**Scientist:** What surface of the target does this nanobody cover? Here are the sequences.

Target, an archaeal arsenate reductase (glutaredoxin): MKYYHNPRCSKSRQGLEFIPSNCKIILYLKEDVSADDYASILQRYDGNVLDLLRNQELPAKGVNFNSYRIDELAEFLTQNPIVLQRPILDDGESIIIGRPVENISTHLNI

Starting nanobody: QVQLQESGGGLVQAGGSLRLSCAASGSITDSDAMGWYRQAPGKQREFVAISIFGQNIYAGSVKGRFTISRDNAKNTVYLQMNSLEPEDTAVYYCNVDKSGIDYWGQGTQVTVSA

The two are predicted to dock like this:
């Protein structure tokens, strides 16, 4: 189980309070997340992959992400991790975006 | 520009305790993240603990054994390390994130012998 966390984000801090103690906390803005890890998140997310992107961030402005393959999006995220939506819970099967933060508590039956 | 000075590392036997300190040269507020990372030989640097906005967050491997605290009046962050295990052997780095800019200490060696 992995939790992609930004400590400066209030929803990321709120969602962290639901996370079990054995969950690995990934500070994705301070640690190198591999293109394979990003590709796995993008492929396993059950929804529009653009939900995983923060298109208000400077590196994302003017980019047509609809034209990207998953491997191209993953590479983009390795170079521009601020564009990743947060928080993200990866329980090994499902990808949950904590927006609203209750998506996390509902998924974990809390 | 923030300068960080770490202290408190050393050699300790398993089951023992150490307290790390890190003093920052500039003014530190609750909106500035202060934290600890560690790097064992041949491994990537890993998150240990971080404190921001009155919330303390720990890596799962240290939760319940380590306690982060801070004194903003002294611009200092502490790491109380209890029940130390040989697997805690690493160089421990102080980190301050001030408005998205990371500052790093030079590291202090912690060695836990069996």

**Colleague:** Mostly loops, with a little helix and strand. The target offers nonpolar Pro7, Leu16, Ile25 and Leu27 alongside positively charged Arg8, Arg13 and Lys30. Numbering is sequential along each chain, not an antibody scheme. All structures and binding effects here are computed, not measured.

**Scientist:** Take A33F with D97G. The binder's Ala33, in CDR1, grazes target Arg8. Its Asp97, in CDR3, forms salt bridges with target Arg8 and Lys30, plus a backbone hydrogen bond with Arg8. Which way does binding move?

**Colleague:** Predicted binding deteriorates, so the start remains the running best. No reliable pose emerges. Glycine cannot form those salt bridges and phenylalanine may crowd the interface, but their effects can't be separated.

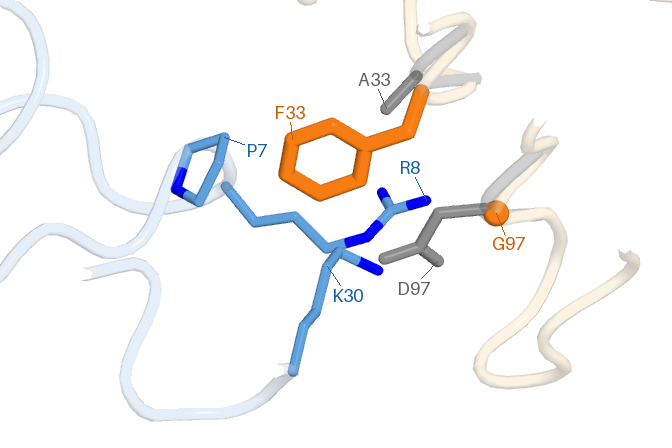
D97G and A33F laid onto the earlier pose near target Pro7, Arg8 and Lys30, with old side chains gray, new ones orange and target residues blue. Each close-up shows one of several predicted models, with close polar atoms joined by dashes; the description keeps to bonds found in a majority of the models.

**Scientist:** The binder's Asp102, in CDR3, also pairs with target Lys30. Does D102Q qualify as an improvement?

**Colleague:** It doesn't; predicted binding probably goes down, and the pose is uncertain. Glutamine is polar but neutral, which suggests that the negative charge is useful beside this lysine.

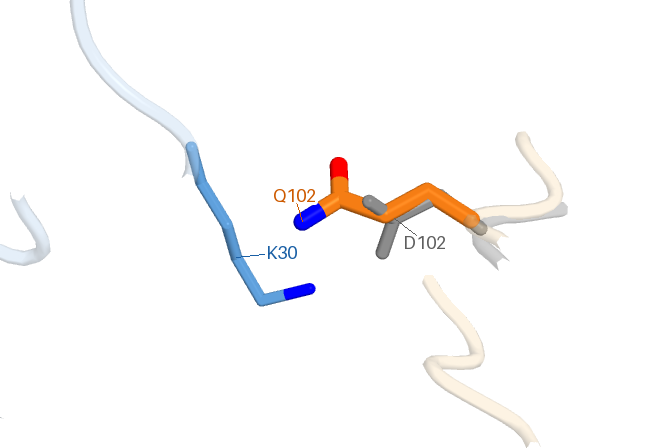
D102Q laid onto the earlier pose, with target Lys30.

**Scientist:** The binder's Lys98, in CDR3, only brushes target Arg8. What happens with K98D?

**Colleague:** Predicted binding decreases, with no dependable pose to explain it. An acid near arginine sounds attractive, but this side chain may matter more to the loop's own shape.

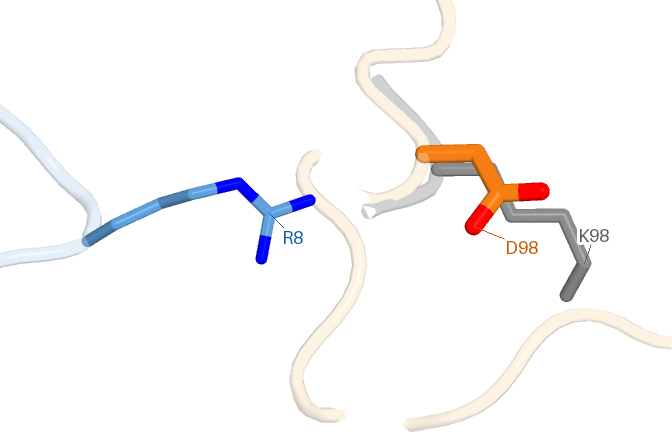
K98D laid onto the earlier pose, with target Arg8.

**Scientist:** In CDR1, Ser31 has a backbone hydrogen bond with target Arg8, which the binder's Asp32 hardly reaches. Is S31W with D32S a gain or a loss?

**Colleague:** Seemingly a loss, by prediction, and the placement is unresolved. Tryptophan may be too bulky there, or removing an acid may weaken attraction to this positive surface.

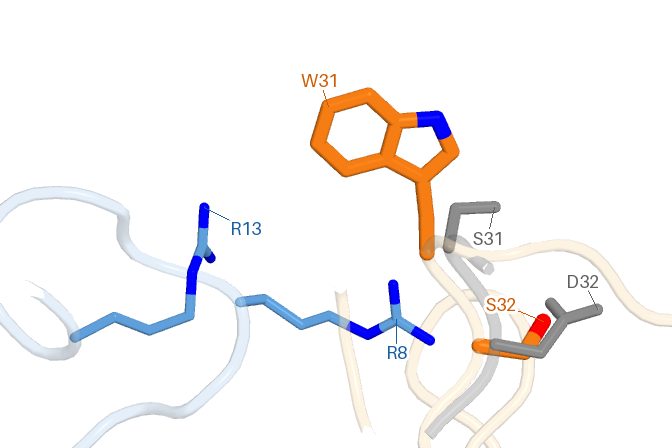
S31W and D32S laid onto the earlier pose, with target Arg8 and Arg13.

**Scientist:** Gln55, in CDR2, rests against target Arg13. Would Q55V count as affinity-maturing?

**Colleague:** No, it erodes predicted affinity. The new contacts are unclear, but short, branched valine may lack the reach and polarity that suit glutamine to an arginine neighbor.

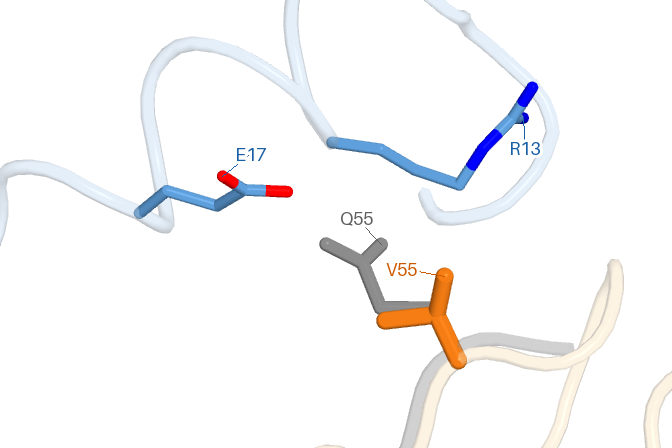
Q55V laid onto the earlier pose, with target Arg13 and Glu17.

**Scientist:** Also in CDR2, Ile52 lies against target Pro7 and Arg8, and Ile57 against target His5 and Leu16. With I52S and I57T, would the binder hold on more firmly?

**Colleague:** No, less firmly in the prediction, and without a trustworthy pose. Both changes make a nonpolar side chain smaller and more polar. Lost hydrophobic contact is plausible, though it need not matter at both positions.

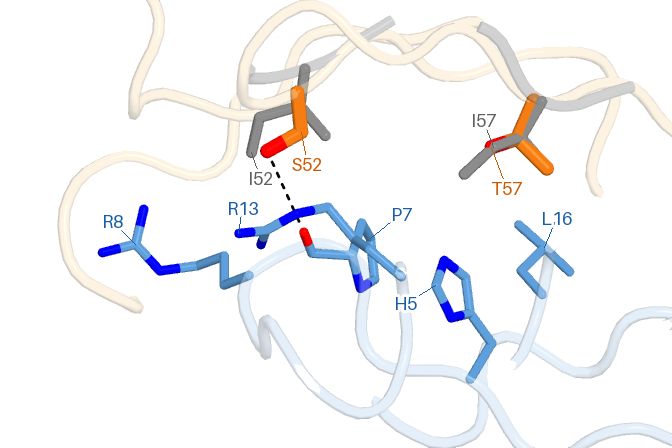
I52S and I57T, with target His5, Pro7, Arg8, Arg13 and Leu16.

**Scientist:** Ile50, in CDR2, sits against target Pro7. In which direction does I50R take binding?

**Colleague:** Modelled binding deteriorates, and no pose is convincing. Proline's ring suits a nonpolar partner, whereas arginine probably brings a poorly accommodated charge to an already positive site.

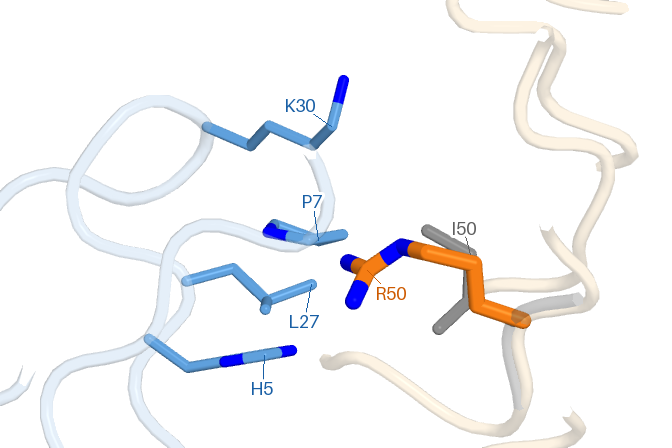
I50R laid onto the earlier pose, with target His5, Pro7, Leu27 and Lys30.

**Scientist:** Back to the binder's Asp97, which bridges target Arg8 and Lys30. Does D97Y alone make the cut?

**Colleague:** It doesn't; computed binding goes down. Tyrosine's position is uncertain, but a neutral ring cannot replace the salt bridges, and its bulk may add to the cost.

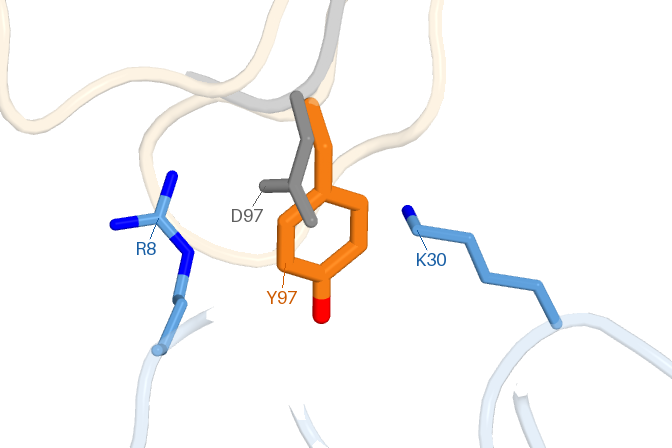
D97Y laid onto the earlier pose, with target Arg8 and Lys30.

**Scientist:** And what happens if that same bridging aspartate becomes glutamate, D97E?

**Colleague:** Predicted binding stays about level, so the start is still the running best. Glu97 keeps both salt bridges and the backbone hydrogen bond, and also leans on target Arg8, while the binder's framework Tyr37 loses contact with target Leu27. Charge seems to matter more here than exact length.

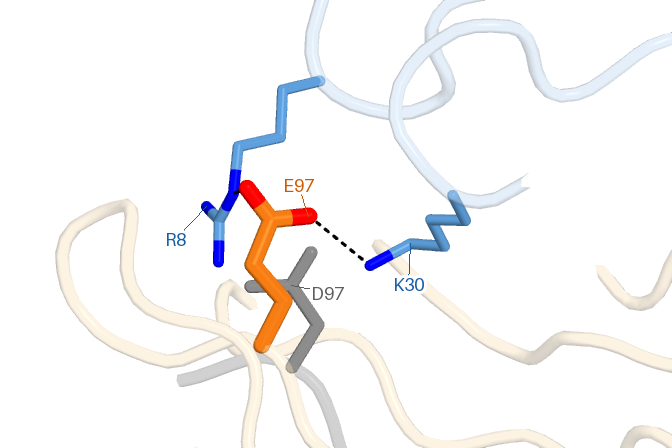
D97E, with target Arg8 and Lys30.

**Scientist:** The binder's Ile52 contacts target Pro7 and Arg8, while Ser99 in CDR3 just skims that arginine. Is I52R with S99D a gain or a loss?

**Colleague:** A predicted loss, with no settled pose. Arg52 might be crowded or repelled by the target's arginines, but S99D could contribute too.

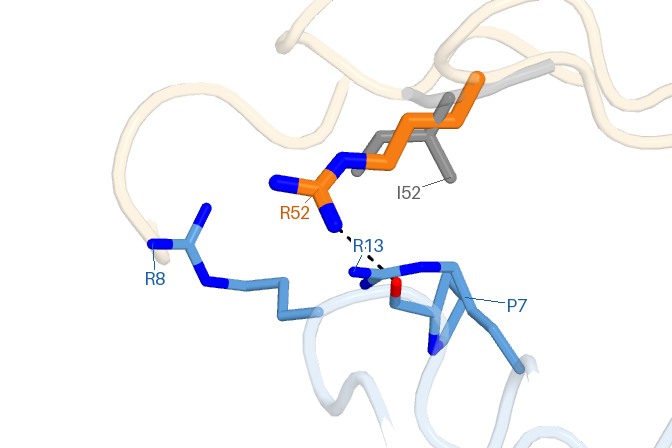
I52R, with target Pro7, Arg8 and Arg13.

**Scientist:** Tyr58, in CDR2, has only glancing contact with target Ile25. Would Y58N mature affinity when combined with D97G, at the acid bridging target Arg8 and Lys30?

**Colleague:** No, expected affinity erodes, and the geometry is unresolved. Losing the acid would fit the other results at position 97, although Y58N's share is unknown.

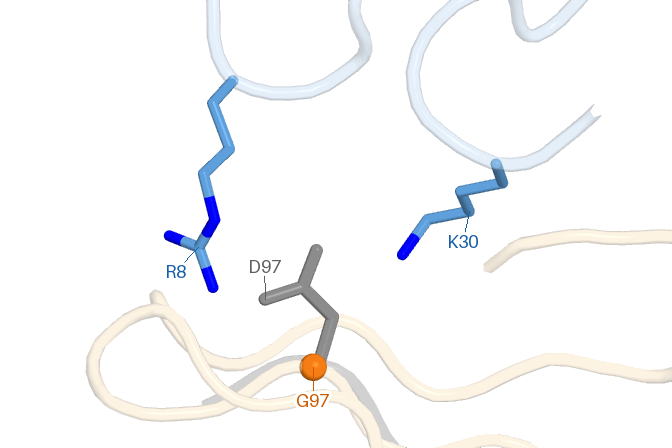
D97G laid onto the earlier pose, with target Arg8 and Lys30.

**Scientist:** Ala33 in CDR1 and Gly100 in CDR3 each scarcely meet target Arg8. Would A33V with G100R give a firmer hold?

**Colleague:** Yes, a far firmer one by prediction, and this design becomes the running best. Val33 settles against target Pro7. Arg100 forms a salt bridge with target Glu57, though it also approaches the positive charge of target Arg54. Elsewhere, the binder's Ile50 gains contact with target Leu27, and its Ser31 loses the hydrogen bond to Arg8. Better nonpolar filling and the new charge pair could both help, so neither change gets sole credit.

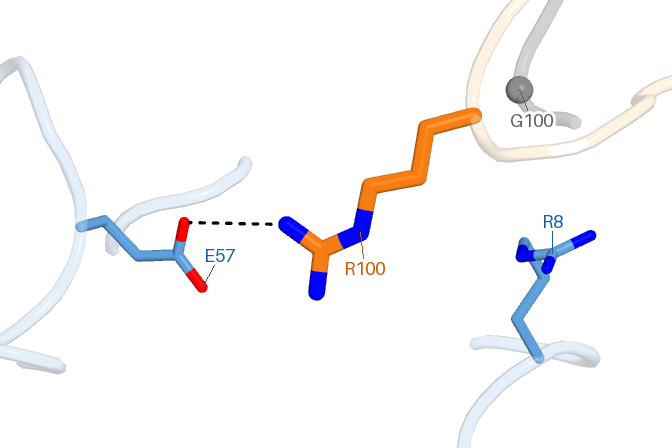
G100R, with target Arg8 and Glu57.

**Scientist:** In that new running best, Asp97 still pairs with target Arg8 and Lys30. Which way does D97F move binding?

**Colleague:** Predicted binding deteriorates sharply, so Asp97 stays. There is no reliable pose, but as with tyrosine, an aromatic ring seems a poor substitute for an acid between positive side chains.

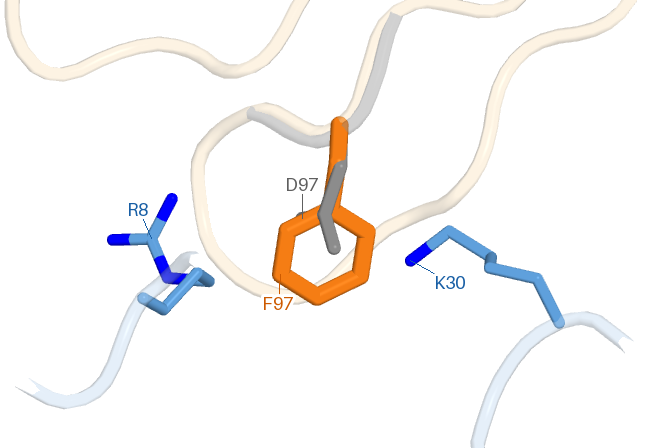
D97F laid onto the earlier pose, with target Arg8 and Lys30.

**Scientist:** The binder's Ile52 now rests on target Pro7. Does I52G qualify as an improvement?

**Colleague:** It qualifies; predicted binding goes up, and I52G joins the running best. Gly52 has no stable target contact, but neighboring Phe53 now reaches target Pro7 and Arg8. The binder's Ser31 regains its hydrogen bond, and its Arg100 is no longer close to target Arg54. Glycine may give CDR2 the room or backbone freedom to bring Phe53 in. Serine and arginine might not allow that, though each comes paired with another change.

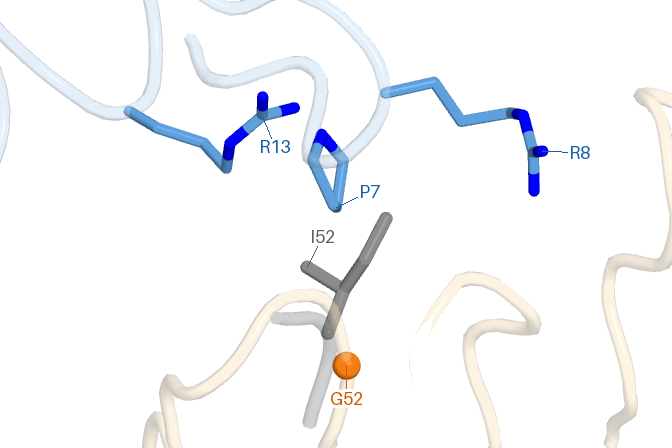
I52G, with target Pro7, Arg8 and Arg13.

**Scientist:** The binder's Val33 touches target Pro7. What happens with V33I?

**Colleague:** Computed binding stays about the same, so valine is kept. Ile33 contacts target Arg8 as well as Pro7, apparently for no net benefit. Either branched side chain seems to fit.

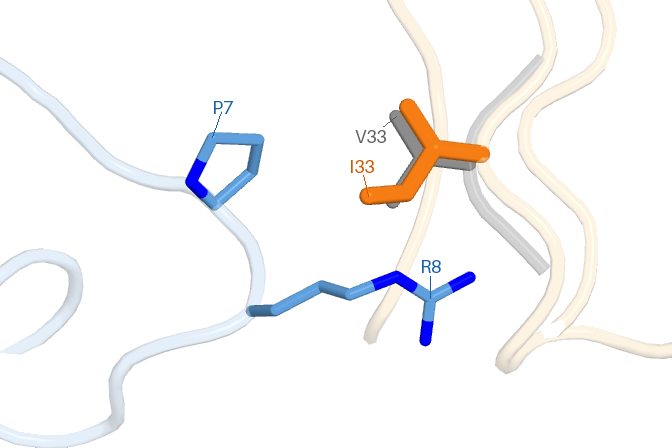
V33I, with target Pro7 and Arg8.

**Scientist:** The binder's Ile57 now lies against target Leu16 and Ile25. Is I57K a gain or a loss?

**Colleague:** Seemingly a loss, as modelled, so isoleucine stays. The binder adopts a different pose, where Lys57 hydrogen-bonds to the backbone of target Ile25 and lies against target Glu31, forming a salt bridge. Those polar contacts presumably don't repay the loss of the nonpolar fit.

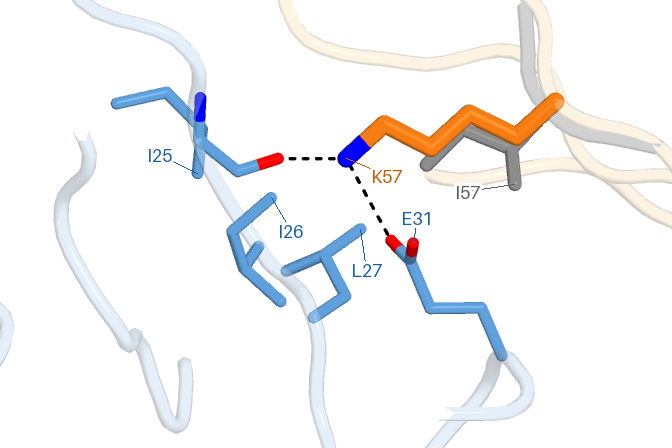
I57K with the old binder laid onto the new pose, showing target Ile25, Ile26, Leu27 and Glu31.

**Scientist:** Which design is best overall?

**Colleague:** The one carrying A33V, I52G and G100R. It is predicted to bind far better than the start, with moderate confidence in its interface.

Final sequence: QVQLQESGGGLVQAGGSLRLSCAASGSITDSDVMGWYRQAPGKQREFVAISGFGQNIYAGSVKGRFTISRDNAKNTVYLQMNSLEPEDTAVYYCNVDKSRIDYWGQGTQVTVSA

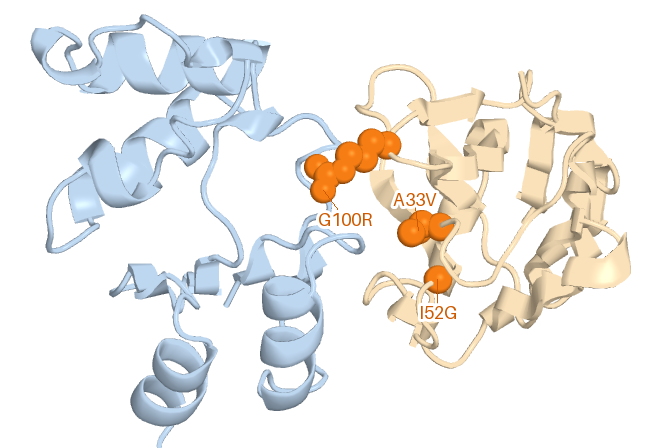
The whole final complex, target pale blue and binder pale orange, with side chains that differ from the start as orange spheres.

**Scientist:** So what does this target want from a binder?

**Colleague:** The predictions favor acids facing target Arg8 and Lys30: aspartate or glutamate at binder position 97, and probably aspartate at 102. They also favor nonpolar cover, with binder Val33, Ile50 and Phe53 on target Pro7, framework Tyr37 and Phe47 on target Leu27, and binder Ile57 on target Leu16 and Ile25. Tyr37, Phe47 and Phe53 are never varied, so their roles rest on contacts alone.

Glycine is preferred at binder position 52, apparently for its neighbor's sake, and glutamine over valine at 55, beside target Arg13. The binder's Arg100 is less certain: it arrives together with Val33, and in the final model it lacks the Glu57 salt bridge and sits near the like charge of target Arg86.

The predictions disfavor aromatic rings in place of the acid at 97 and positive charges at 50 or 57. Nor do they reward every added acid, as K98D shows. Negative charge seems to help where it can pair directly with the target.